Client: My target is the type I restriction enzyme HsdR N-terminal domain-containing protein from Rhodothermales, possibly just one domain of it.

Target sequence: MQALALPAINAKMTERDEALHIHDPVRQKYVRCTPEEWVRQHWIHFLRNARNVPLGLITVEQAFTWQERIHRADLVVHTRSGNPLVLLECKAPSVPLTQDVFDQTSRYNQVLQAPFWVASNGHLHYVCRVDPGAGKAEFLDELPTYDELCAKASST

Starting minibinder, 88 residues: MLVESFSAFYEFAERRARRRARRRGRRGAAPLDGKAGFLMWNFLLSRPDLSEEQIEEIVDRFLEAIEEDGTITYEDIEEIVEEYLREQ

In silico complex, binder last:
Amino acid sequence: MQALALPAINAKMTERDEALHIHDPVRQKYVRCTPEEWVRQHWIHFLRNARNVPLGLITVEQAFTWQERIHRADLVVHTRSGNPLVLLECKAPSVPLTQDVFDQTSRYNQVLQAPFWVASNGHLHYVCRVDPGAGKAEFLDELPTYDELCAKASST
Amino acid sequence: MLVESFSAFYEFAERRARRRARRRGRRGAAPLDGKAGFLMWNFLLSRPDLSEEQIEEIVDRFLEAIEEDGTITYEDIEEIVEEYLREQ
């Protein structure tokens, strides 16, 4: 298992059908531990343990419609009122974060309207605060805590 | 359609940045920073009142600012566009 630029996780692992599986606490099941899933699980554990995000406010592979096609957002953190707060897009560590990730994240957020988005391949992370009405955007050095995110989203 | 997608905008701005660098004899200049491209694109997307010709002229000003300061912020972008429009 590859080390990432995120805190190490102590995840429950098992081997099944000659493939490694990792327990996903959001979906409450074991899933195949692909390189991208490894990044996603690191973010789930980071959000929970280092940013105090309640696990019940994280969704994985949330379905939505864009241009008449069904898409799935990797991770969405919600406010306690159920509104999207942070959109996260995870890529496998071998995938460079190029302009395509900005495209994908922007298209998804046109629908979800989260005030923050994150794009990560586990080694490089972009964290961005957005204010769609003002055309304002700001890249941050790190994702704030859940309470800070909620406070910043309310102070628009 | 310059702001139709980030990829389309980034390719346009990057080509323009490379052309500007070559005119100054700077071969092998680093590509346009993706974060700078996003800030520029996100702001211009919020301005449907701007024509494509205006966007091209504004992007030249953004690139000039990046060439001088090494970076560009939302505040720089806002100020540059306001000054451009005052000259119209």

How does this design sit?

Consultant: Every structure and binding outcome here is computed, not measured. In the binder's first helix, Phe6 lies against target Gln99 and Phe102, Tyr10 also meets Gln99, and Ser7 hydrogen-bonds to target Asp103, as does the backbone at positions 6 and 7.

In its second helix, Phe38 nestles among target Phe102, Trp117, Cys128, Ala137 and Phe139. Lys35 and Leu39 flank target Phe139, Trp41 touches target Ser106, and Asn42 hydrogen-bonds to the backbone of target Gly135. From the fourth helix, Tyr74 rests on target Gly135 and Lys136.

Client: Could you tell me whether Ser7Ala with Tyr74Phe makes a weaker predicted binder?

Consultant: Yes, far weaker in the prediction. Ala7 keeps the backbone hydrogen bond to target Asp103 but loses the side-chain one, while Phe74 retains target Lys136 and loses Gly135. Each swap removes a hydroxyl, and either could be responsible. The starting design remains the incumbent.

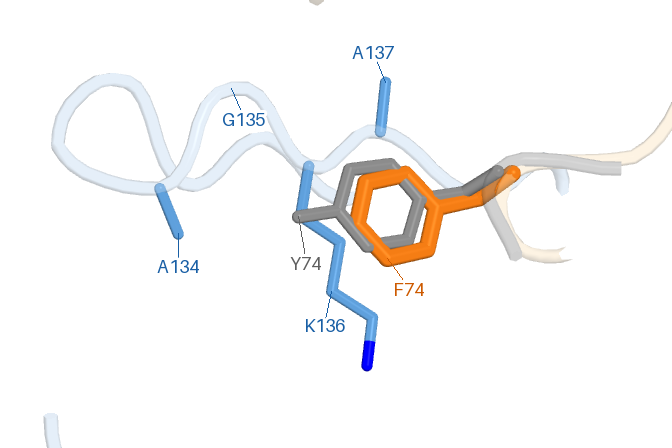
Tyr74Phe beside target Ala134, Gly135, Lys136 and Ala137, with the old side chain gray, the new one orange and target residues blue. Only one of the repeated predictions is pictured each time, with dashes for its possible hydrogen bonds; the description keeps to bonds found in a majority of the models.

Client: Does Phe6Tyr with Leu39Ile weaken the modelled interaction?

Consultant: No, it is predicted to tighten. Tyr6 keeps the old contacts, adds a hydrogen bond to target Gln99 and leans on Asp103. Ile39 covers target Ala137 and Phe139 as leucine does.

Elsewhere, binder Asn42 trades its bond to target Gly135 for contact with Ala137. Binder Phe43 now bonds to Gly135, backbone to backbone, and binder Tyr74 bonds to the backbone of target Ala134. The gain may therefore be spread across the interface. Both swaps carry forward in the new incumbent.

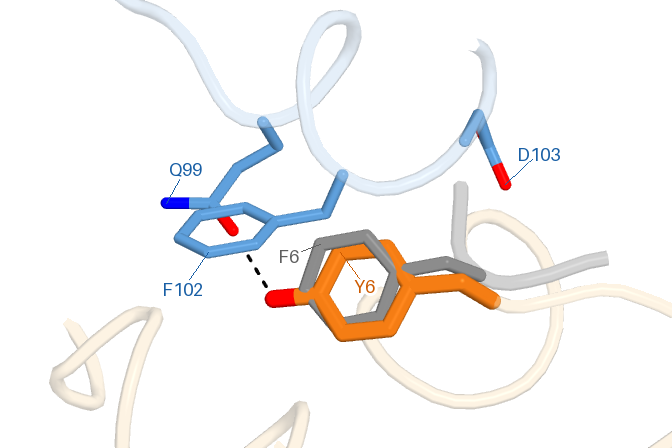
Phe6Tyr beside target Gln99, Phe102 and Asp103.

Client: My budget only covers mutants expected to improve binding. Does Tyr6Gln with Ser7Thr qualify?

Consultant: It doesn't; predicted binding falls sharply. No reliable pose emerges, so the new contacts are unknown. Glutamine removes the ring lying on target Phe102, and threonine adds a branch beside target Asp103; either might unsettle the first helix.

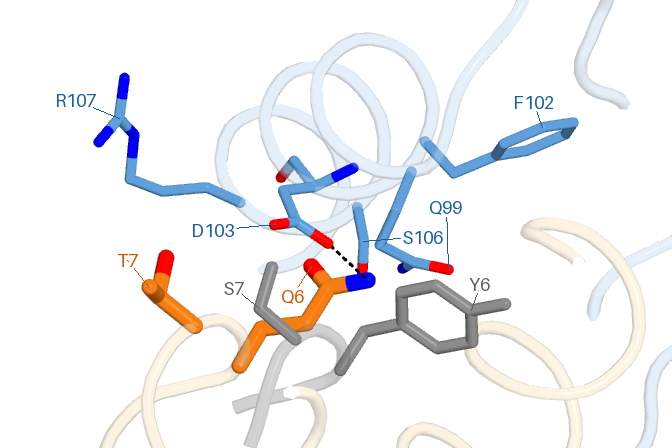
Tyr6Gln and Ser7Thr near target Gln99, Phe102 and Asp103.

Client: I wonder whether Ile39Val with Glu75Gln is expected to give a weaker binder.

Consultant: Yes, a weaker one, as modelled. Val39 still meets target Ala137 and Phe139, though with one carbon fewer it may cover them less fully. Binder Glu75 only grazes target Lys136, and Gln75 makes no lasting contact, so a lost charge attraction could also contribute.

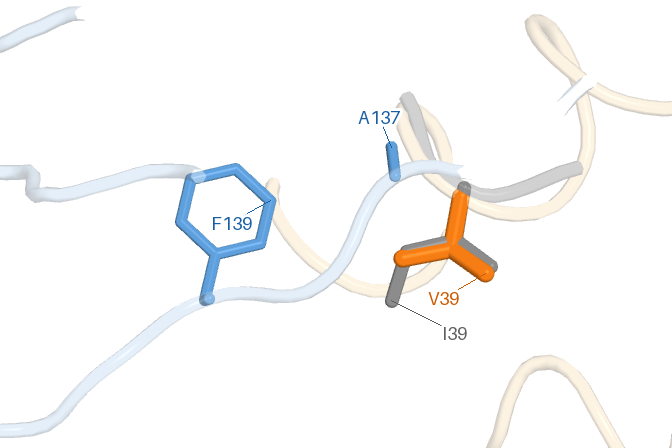
Ile39Val beside target Ala137 and Phe139.

Client: Does Ser7Val with Ser46His loosen the predicted interaction?

Consultant: Yes, the computed interaction weakens. Val7 replaces the side-chain hydrogen bond to target Asp103 with simple packing, probably a poor trade beside a carboxylate. His46 lies along target Gly133, Ala134 and Gly135, a stretch serine hardly reaches. Binder Asn42 gains bonds to the target backbone, but binder Phe43 and Tyr74 lose theirs.

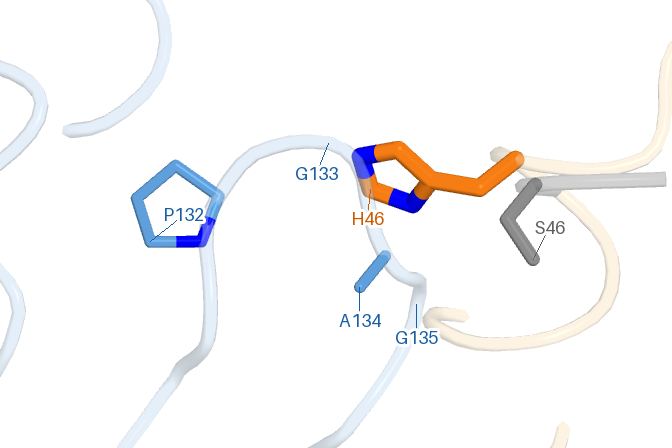
Ser46His beside target Pro132, Gly133, Ala134 and Gly135.

Client: Does Trp41Leu with Tyr74Val earn a place in my budget?

Consultant: No, expected binding drops steeply. The mutant cannot be placed with confidence. In the incumbent, Trp41 covers target Ser106 and Tyr74 spans target Ala134 to Lys136. Smaller aliphatic side chains may fall short of both sites, and valine has no hydroxyl to offer.

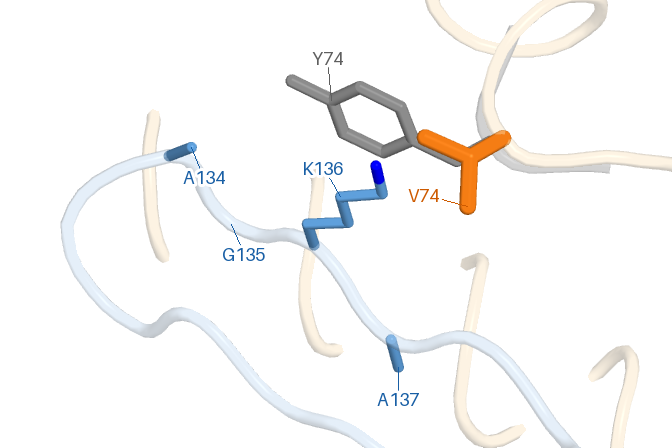
Tyr74Val, overlaid on the incumbent's pose, near target Ala134, Gly135 and Lys136.

Client: Might Tyr6Met with Tyr74Trp make this a weaker binder in the predictions?

Consultant: Yes, a much weaker predicted binder. Its pose is too uncertain for contacts to explain why. Both tyrosines hydrogen-bond in the incumbent, to target Gln99 and Ala134 respectively, and flexible methionine and bulkier tryptophan may not reproduce their fit.

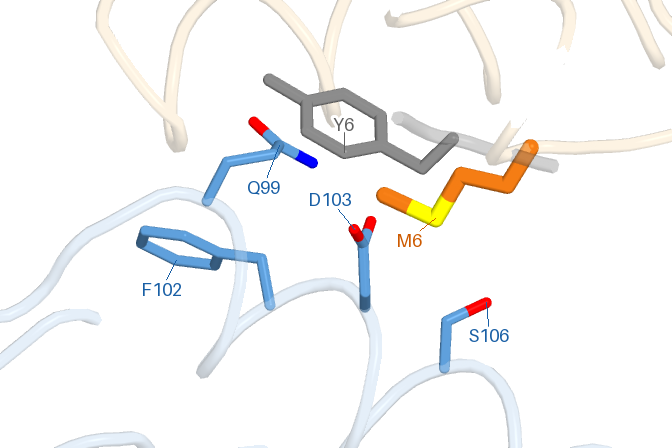
Tyr6Met near target Gln99, Phe102, Asp103 and Ser106.

Client: Does Tyr6Arg with Phe43Ser weaken the computed interaction?

Consultant: Yes, it is predicted to weaken greatly, with no trustworthy pose. Arginine could in principle pair with target Asp103, but it sacrifices the ring against Phe102. Binder Phe43 bonds to target Gly135 through its backbone, which serine also has, so any cost there may be indirect.

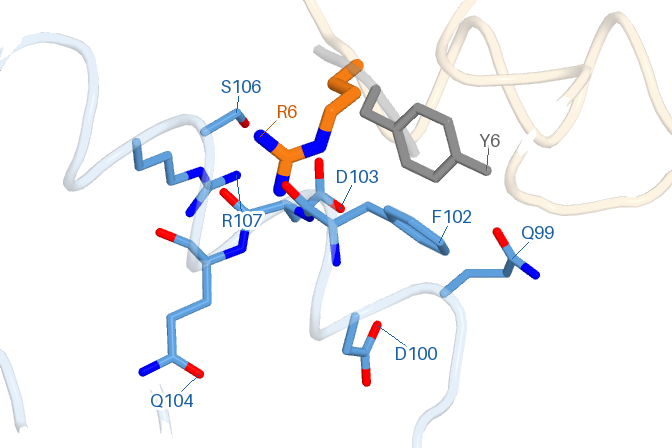
Tyr6Arg, overlaid on the incumbent's pose, near target Gln99, Asp100, Phe102 and Asp103.

Client: If I fund only predicted gains, does Tyr10Phe with Phe38Asp qualify?

Consultant: It doesn't; modelled binding plunges, and the placement is unresolved. Asp38 would bring a charge into the hydrophobic pocket around target Phe102, Trp117 and Phe139. That seems costlier than removing binder Tyr10's hydroxyl near target Gln99, although this mutant cannot separate the two.

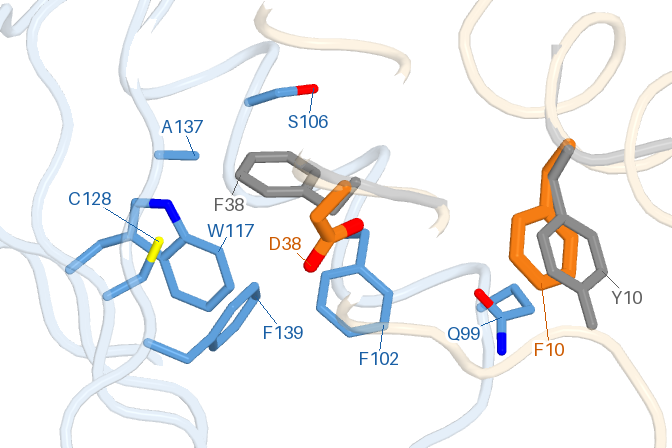
Phe38Asp and Tyr10Phe, overlaid on the incumbent's pose, near target Gln99, Phe102, Trp117 and Phe139.

Client: Can you say whether Phe38Ile with Ser46Tyr is modelled as a weaker binder?

Consultant: Yes, far weaker by prediction, and without a dependable pose. Isoleucine is hydrophobic but shorter and branched, so it may underfill the pocket by target Trp117. Tyr46 might also crowd target Pro132, Ala134 and Gly135, which serine merely brushes.

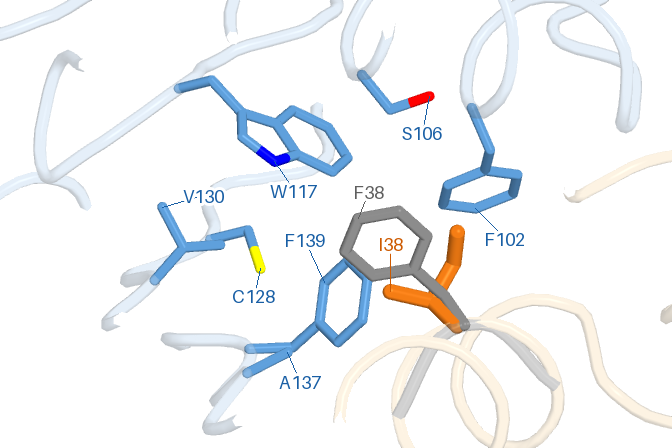
Phe38Ile, overlaid on the incumbent's pose, near target Phe102, Trp117, Cys128 and Phe139.

Client: Is Ser7Asn with Lys35Val expected to weaken the interaction?

Consultant: Yes, the predicted loss is large. With no convincing pose, the cause is conjecture. Binder Lys35 lays its long side chain against target Tyr126 and Phe139, which valine may not reach. Asn7 can hydrogen-bond, but perhaps not with serine's geometry at target Asp103.

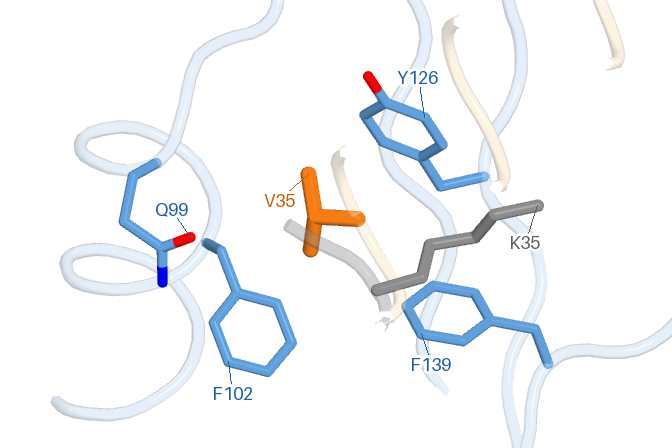
Lys35Val near target Gln99, Phe102, Tyr126 and Phe139.

Client: Does Gly34Pro with Asn42Met meet my budget rule?

Consultant: It does; predicted binding goes up. Pro34 rests on target Phe102, which glycine scarcely touches. Met42 keeps asparagine's contact with target Ala137 and extends to Val130 and Pro132. Binder Tyr6 loses its hydrogen bond to target Gln99 and its packing against Asp103, but the added nonpolar contact plausibly outweighs that. This mutant becomes the incumbent, keeping Tyr6 and Ile39.

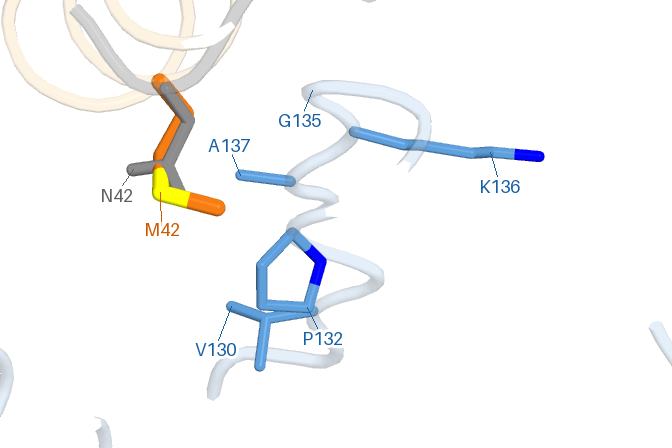
Asn42Met beside target Val130, Pro132 and Ala137.

Client: I am curious whether Tyr6Lys with Phe43Tyr leaves a weaker predicted binder.

Consultant: Yes, it is computed to be much weaker, and no clear pose is available to explain it. Lysine removes the ring against target Gln99 and Phe102, a plausible cost, though the extra hydroxyl at binder position 43 may share the blame.

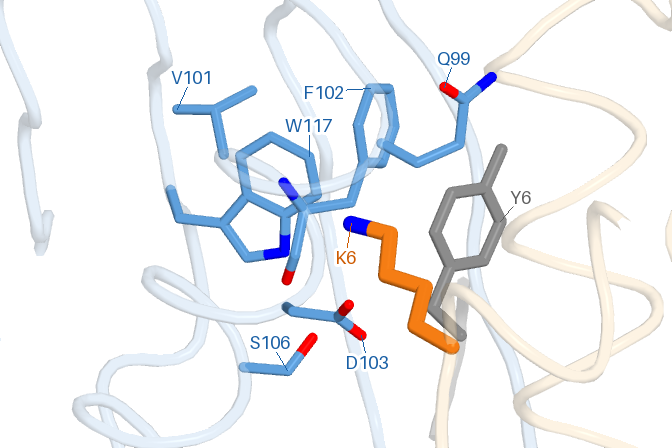
Tyr6Lys, overlaid on the incumbent's pose, near target Gln99, Phe102 and Asp103.

Client: Does Tyr10Thr with Ile39Tyr weaken the modelled interaction?

Consultant: Yes, severely, according to the prediction. Thr10 still touches target Gln99, and Tyr39 keeps isoleucine's partners while bonding to the backbone of target Phe139. The first helix even gains contacts, including a bond from binder Glu14 to target Gln99. However, binder Met42 leaves target Val130 and Ala137, and binder Phe43 loses its bond to target Gly135. Perhaps the bulky tyrosine displaces the second helix.

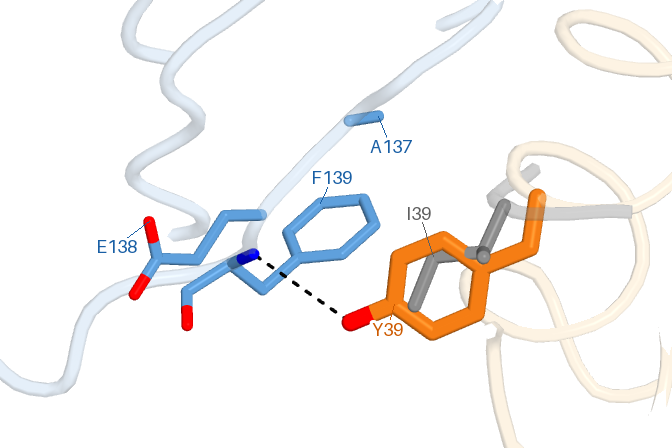
Ile39Tyr beside target Ala137, Glu138 and Phe139.

Client: Would Ser7Gln with Phe38Tyr qualify for funding?

Consultant: It wouldn't; predicted binding is about flat. Tyr38 keeps the pocket contacts, reaches target Val130 and hydrogen-bonds to Trp117. Gln7 lies against target Asp103 and keeps the backbone bond, but lacks serine's side-chain bond. The swaps may offset each other, or both may be neutral. The incumbent stays.

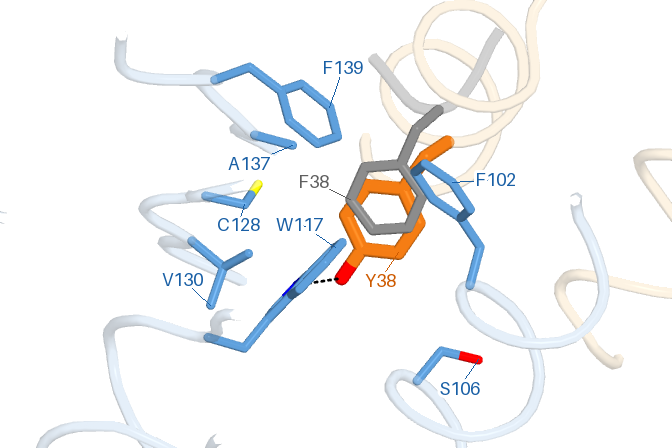
Phe38Tyr among target Phe102, Trp117, Cys128, Val130, Ala137 and Phe139.

Client: Which design comes out best overall?

Consultant: The one carrying Phe6Tyr, Gly34Pro, Leu39Ile and Asn42Met. It has a confidently modelled interface and is predicted to bind far better than the start.

Its sequence: MLVESYSAFYEFAERRARRRARRRGRRGAAPLDPKAGFIMWMFLLSRPDLSEEQIEEIVDRFLEAIEEDGTITYEDIEEIVEEYLREQ

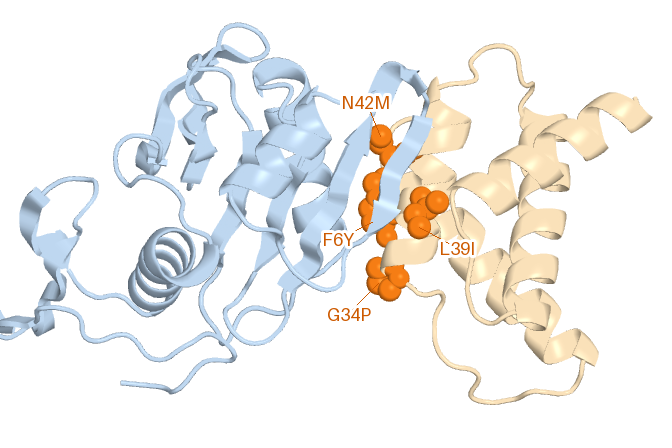
The final complex, with the target pale blue, the binder pale orange and side chains that differ from the start as orange spheres.

Client: What does this target want from a binder?

Consultant: The swaps come in pairs, so preferences at single positions are inferences. The predictions favor an aromatic ring at binder position 38, phenylalanine or possibly tyrosine, in the pocket lined by target Phe102, Trp117 and Phe139. Around it they favor close-fitting nonpolar contact from binder Pro34, Ile39, Met42 and the long side chain of Lys35.

At the edges, they favor binder Tyr6 and Tyr10 against target Gln99, a small hydrogen-bonding Ser7 at target Asp103, and Trp41 over target Ser106. Binder Phe43 and Tyr74 hold the target backbone at Gly135 and Ala134.

They disfavor mutants that remove the rings at binder positions 6 or 38, shrink or enlarge Ile39, or replace Tyr74. Extra hydrogen bonds do not ensure better predicted binding when existing contacts are lost along the way.